# Designing a minibinder for flavodoxin

A surface rich in loops poses a chemical problem. It exposes backbone groups, charges and aromatic rings close together, and a binder must replace the water it displaces with suitable partners. Here the target is a bacterial flavodoxin, and the binder has 66 residues.

Target sequence: MQGKRILVAYFSRADENTGGVGYIEKGNTRILAEMAADITKGDLFEIKTVKSYPKEYRPATEVAKQEKENNERPEINGPLPDMSQYDVIFLGYPIWWSDLPMGVYTFLEKENFAGKTIIPFCTHEGSGIGNTERFIAETTKAKVLSGLEMRGKKAQTQQAEARKDMEKWVNESLGN

Starting binder: MLYEELEEIMKKKSPSMYEDFAKVINKYRKKLGLDKPVSVKDVKYYFENNLFEEAAEFLVFGMGMS

All structures and outcomes here come from calculation, not from experiment. Each candidate makes substitutions in the binder and is compared with the baseline, the best design so far.

## Candidate 1: leucine 34 to glutamine, tyrosine 46 to serine

What do polar replacements in a loop and helix 3 do?

Result: Predicted binding is much stronger, and this becomes the baseline. Ser46 keeps tyrosine's hydrogen bond to target Arg151 but gives up the ring's packing there and its bond to target Glu125. Gln34, like leucine, makes little contact. The binder's neighboring Asp35 now engages target Asn131 and Arg134, which may explain the gain.

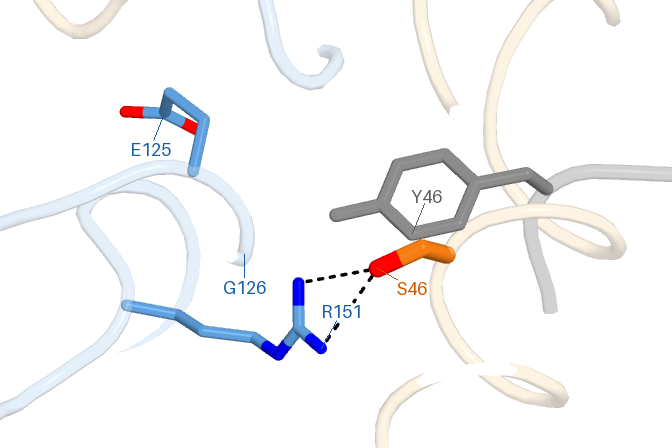
Tyrosine 46 to serine near target Glu125 and Arg151, with the old side chain gray, the new one orange and target residues blue. Throughout, dashed lines are the polar contacts of just the one model drawn; the discussion ignores those that don't recur across predictions.

## Candidate 2: asparagine 50 to glutamate, phenylalanine 58 to leucine

How does an acidic loop residue combine with leucine in helix 4?

Result: Predicted binding is about the same, so the baseline stays. Leu58 retains packing on target Glu125 and adds target Thr18. Glu50 settles against target Gly19 but brings like charge near Glu125, so gains and costs may cancel.

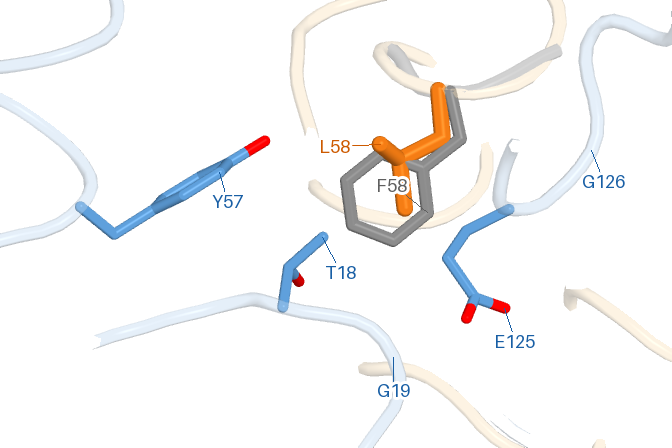
Phenylalanine 58 to leucine near target Thr18 and Glu125.

## Candidate 3: glutamate 54 to isoleucine, phenylalanine 58 to leucine

What if both helix 4 positions become aliphatic?

Result: The calculation disfavors the pair. Leu58 packs as in candidate 2, and Ile54, like glutamate, only grazes target Thr18 and Arg58. Leucine was tolerated before, which casts suspicion on losing Glu54, though direct contacts explain little.

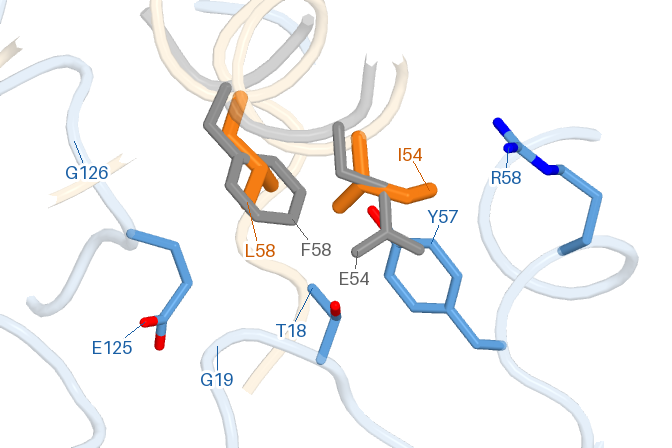
Glutamate 54 to isoleucine and phenylalanine 58 to leucine near target Thr18, Arg58 and Glu125.

## Candidate 4: asparagine 50 to tyrosine, glycine 62 to tryptophan

How do aromatic rings fare in these loops?

Result: The candidate is predicted to bind much worse. Tyr50 gains a hydrogen bond to target Glu125, and Trp62 lies against target Trp97. However, glycine's backbone bonds to target Trp97 and Ser98 vanish, as does the bond from binder Phe61's backbone to Ser98's. Bulk probably disrupts this close approach.

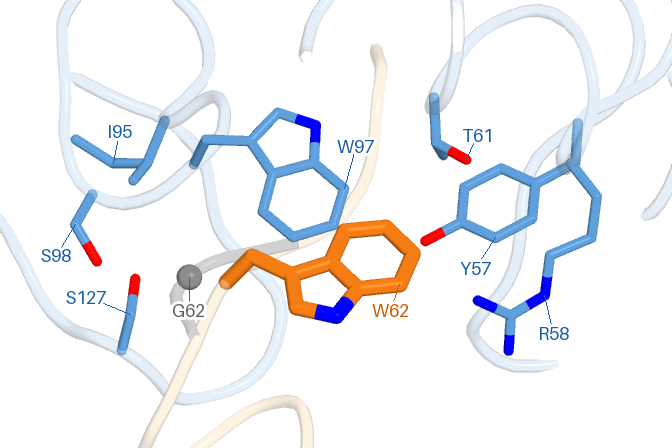
Glycine 62 to tryptophan near target Trp97 and Ser98.

## Candidate 5: arginine 29 to glutamate, glutamine 34 to glutamate

What does negative charge do in helix 2 and the following loop?

Result: Predicted binding is far weaker, and the binder cannot be placed reliably. In the baseline, Arg29 donates a hydrogen bond to the backbone of target Ser127. Glutamate cannot do this, which is a plausible but unconfirmed cause.

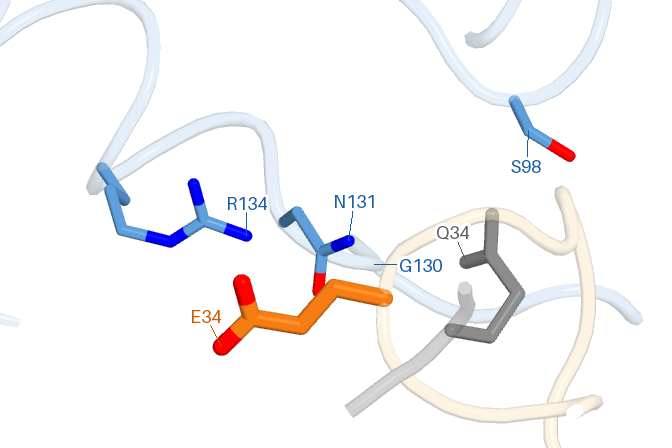
Glutamine 34 to glutamate, overlaid on the baseline's pose near target Ser98, Gly130 and Asn131.

## Candidate 6: aspartate 35 to serine, glutamate 54 to leucine

What follows from removing acids in a loop and helix 4?

Result: The change is predicted to weaken binding. Ser35 hydrogen-bonds to target Asn131 but cannot replace aspartate's salt bridge with target Arg134. Leu54 remains peripheral, and binder Ser66 loses backbone bonds to target Asn28 and Thr29.

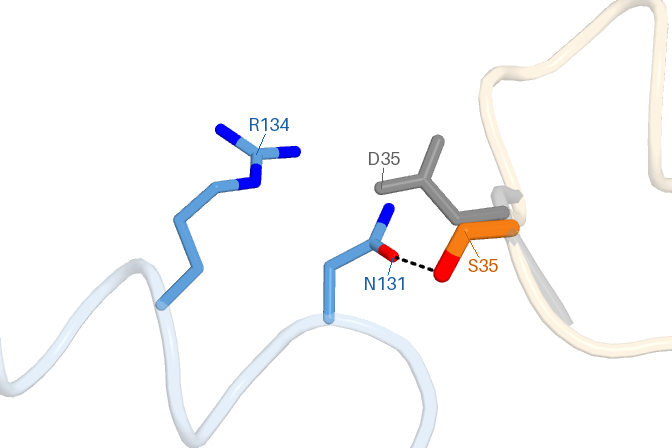
Aspartate 35 to serine near target Asn131 and Arg134.

## Candidate 7: arginine 29 to methionine, phenylalanine 58 to tyrosine

What happens when helix 2 loses a charge and helix 4 gains a hydroxyl?

Result: The calculation strongly disfavors it. Tyr58 adds a hydrogen bond to target Thr18, but Met29 loses the one to target Ser127. Together with candidate 5, this suggests that position 29 needs a donor.

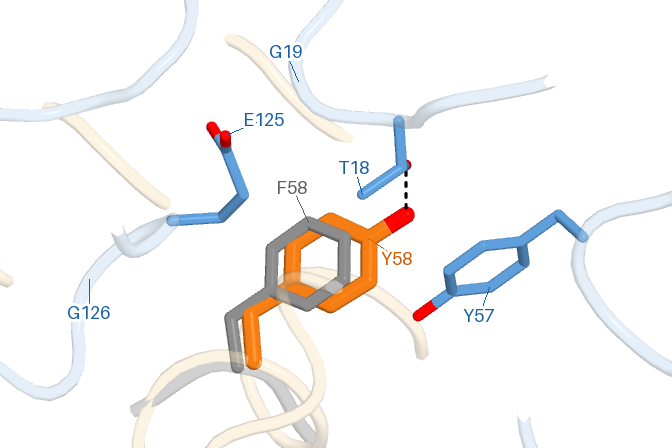
Phenylalanine 58 to tyrosine near target Thr18 and Glu125.

## Candidate 8: methionine 63 to lysine, glycine 64 to proline

How does the binder's tail respond to a charge and a rigid ring?

Result: Predicted binding is stronger, and both substitutions are carried forward. Lys63 packs on target Tyr57 and Trp97, where methionine lay against Thr61 and Trp97. Pro64 trades glycine's backbone bonds to target Ile95 and Trp96 for one to Tyr57, and packs on Thr61 and both tryptophans. Proline suits aromatic faces and may also steady the tail.

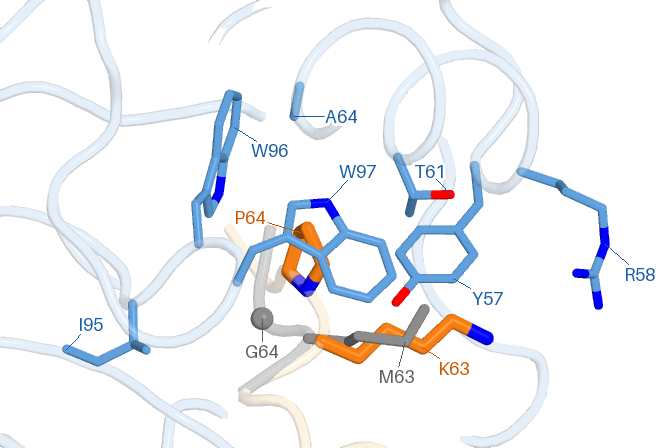
Methionine 63 to lysine and glycine 64 to proline near target Tyr57, Trp96 and Trp97.

## Candidate 9: glycine 33 to tryptophan, glutamine 34 to alanine

What does shifting bulk along this loop do?

Result: Binding is predicted to weaken sharply. Trp33 keeps glycine's backbone bond to target Asn131 and adds packing on target Ser98, Ser127 and Gly130, while Ala34 hardly engages. Binder Gly62 and Ser66 lose backbone bonds, so the new ring may displace the tail.

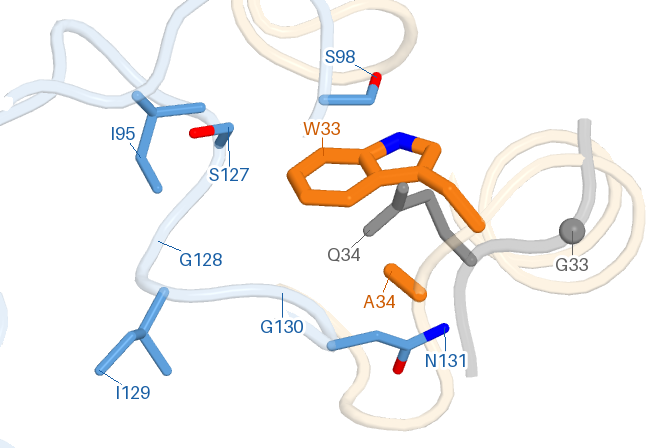
Glycine 33 to tryptophan and glutamine 34 to alanine near target Ser98, Gly130 and Asn131.

## Candidate 10: serine 46 to valine, methionine 65 to leucine

How do branched nonpolar groups fare in helix 3 and the tail?

Result: This candidate is predicted to bind worse. Lacking a hydroxyl, Val46 loses the hydrogen bond to target Arg151. Leu65 rests on target Tyr57, abandoning methionine's contacts with target Glu125 and Trp96. Either loss could matter.

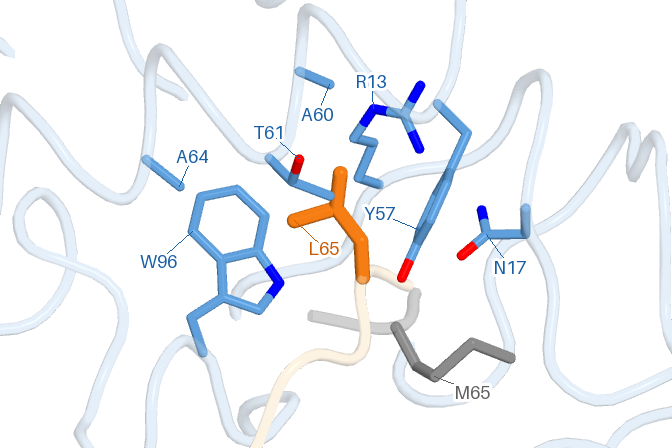
Methionine 65 to leucine near target Tyr57 and Trp96.

## Candidate 11: asparagine 49 to phenylalanine, glutamate 54 to lysine

What comes of a ring in helix 3 and a charge reversal in helix 4?

Result: Predicted binding is much weaker. Phe49 loses the backbone bond that Asn49 makes to target Lys153. Position 54 stays marginal near target Thr18, so the contacts hardly account for so large a drop.

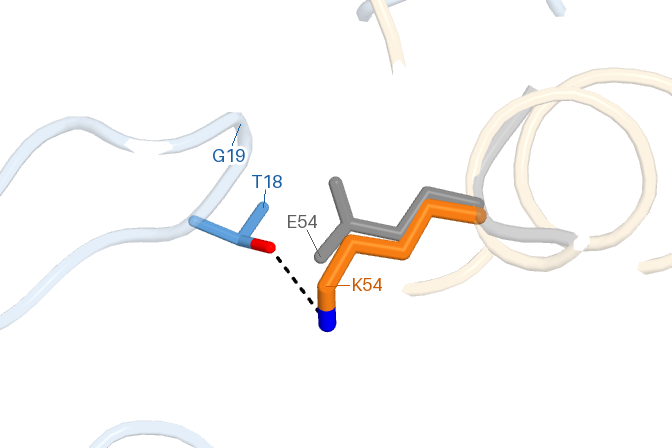
Glutamate 54 to lysine near target Thr18 and Gly19.

## Candidate 12: asparagine 49 to valine, proline 64 to asparagine

What if helix 3 becomes less polar and the tail more so?

Result: The pair is disfavored by the calculation. Val49 also loses the bond to target Lys153. Asn64 bonds to the backbone of target Ile95 and packs on target His124 and Glu125, a seemingly poor exchange for proline's fit against the tryptophans.

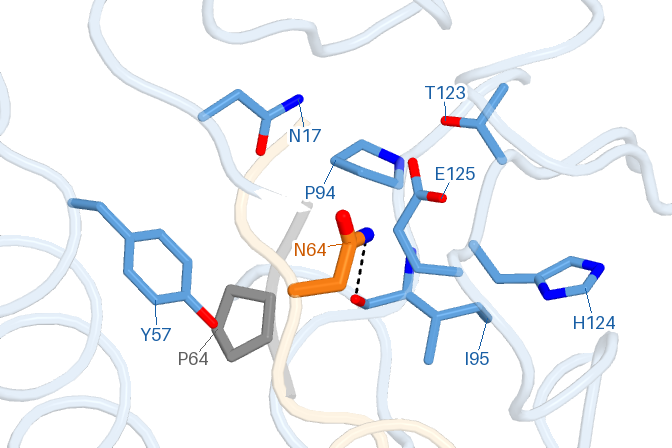
Proline 64 to asparagine near target Ile95, His124 and Glu125.

## Candidate 13: aspartate 35 to serine, leucine 59 to valine

How do smaller side chains fare in the loop and helix 4?

Result: Predicted binding is weaker. Val59 preserves leucine's packing on target Gly126, while Ser35 again forfeits the salt bridge to target Arg134. The repeated loss points to that charge pair, although Ser35 is never tested alone.

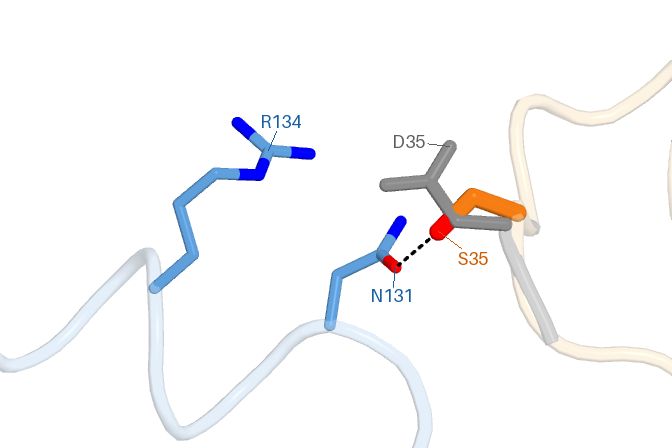
Aspartate 35 to serine beside target Asn131 and Arg134.

## Candidate 14: phenylalanine 58 to valine, lysine 63 to tyrosine

What happens when helix 4 loses a ring and the tail gains one?

Result: The candidate is predicted to bind far worse. Val58 still reaches target Glu125 but no longer Thr18. Tyr63 keeps target Trp97 but leaves Tyr57. Reduced packing at both positions is a possible cause.

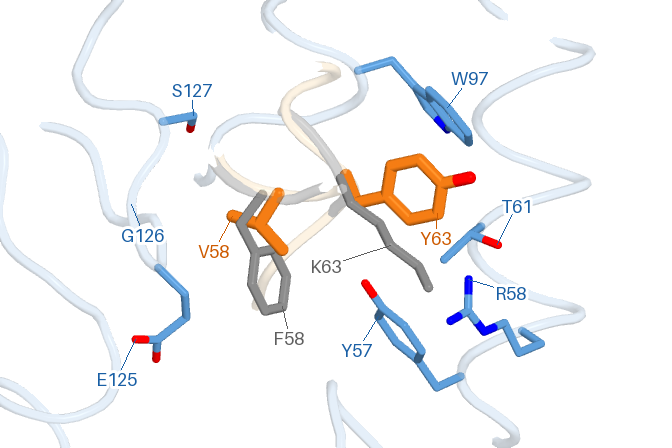
Phenylalanine 58 to valine and lysine 63 to tyrosine near target Tyr57, Trp97 and Glu125.

## Candidate 15: aspartate 42 to asparagine, serine 66 to asparagine

What do amides do in helix 3 and at the chain's end?

Result: The calculation favors this pair, which becomes the baseline. Asn42 keeps aspartate's backbone bond to target Arg151 and adds side-chain bonds to Arg151 and the backbone of target Gly126. Asn66 gives up serine's backbone bonds to target Ser12 and Arg13, but packs on Arg13 and Trp96 and bonds to Asn17 and Trp96. Amides both donate and accept hydrogen bonds, which probably suits these sites.

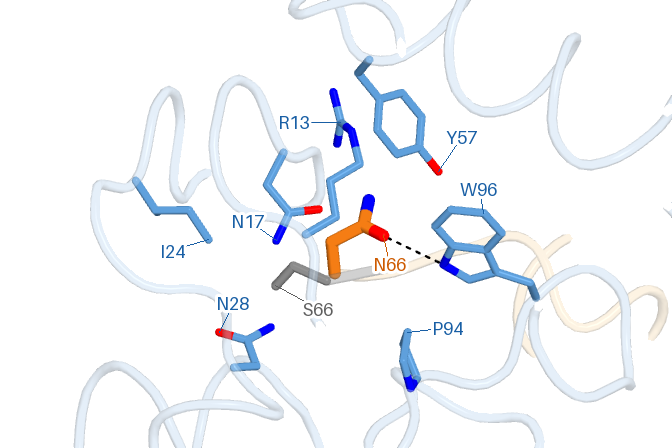
Serine 66 to asparagine near target Arg13, Asn17, Asn28 and Trp96.

## Candidate 16: phenylalanine 58 to isoleucine, methionine 65 to serine

What does trimming helix 4 and the tail do?

Result: It is predicted to weaken binding. Ile58 loses packing on target Thr18 and the backbone bond to target Ser127. Ser65 forms new hydrogen bonds, including one to target Glu125, but lacks methionine's reach to target Asn17, Thr18, Val21 and Lys153.

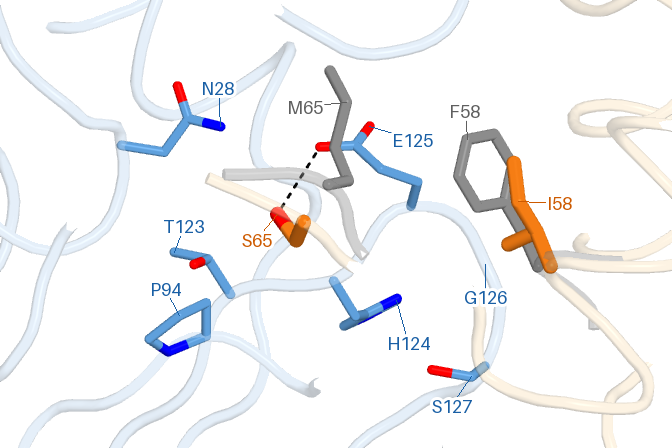
Phenylalanine 58 to isoleucine and methionine 65 to serine near target His124, Glu125 and Ser127.

## What this target wants

Candidate 15 is the best overall, with a confidently modelled interface and much stronger predicted binding than the start. It carries Gln34, Asn42, Ser46, Lys63, Pro64 and Asn66.

Final binder: MLYEELEEIMKKKSPSMYEDFAKVINKYRKKLGQDKPVSVKNVKYSFENNLFEEAAEFLVFGKPMN

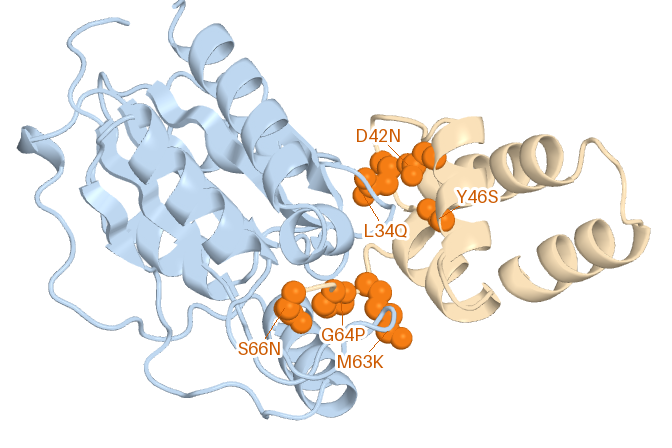
The final complex, with the target pale blue, the binder pale orange and the changed side chains as orange spheres.

Substitutions came in pairs, so each preference is an inference. On the polar side, the predictions favor a donor at binder position 29 for target Ser127 and an acid at 35 for target Arg134. They also favor compact polar groups at 42 and 46 for target Arg151, and keeping Asn49 and Glu54.

In helix 4 and the tail, the predictions favor phenylalanine at 58 against target Thr18 and Glu125, with leucine tolerated in one pairing. Binder Phe61 and Gly62 pair with the target backbone around Trp97 and Ser98, while Lys63 and Pro64 cover the target's aromatic rings. A long, flexible Met65 and an amide at 66 complete the fit.

The predictions disfavor tryptophan in place of glycine 33 or 62, valine or isoleucine at 58, and extra contacts gained at the expense of established backbone hydrogen bonds.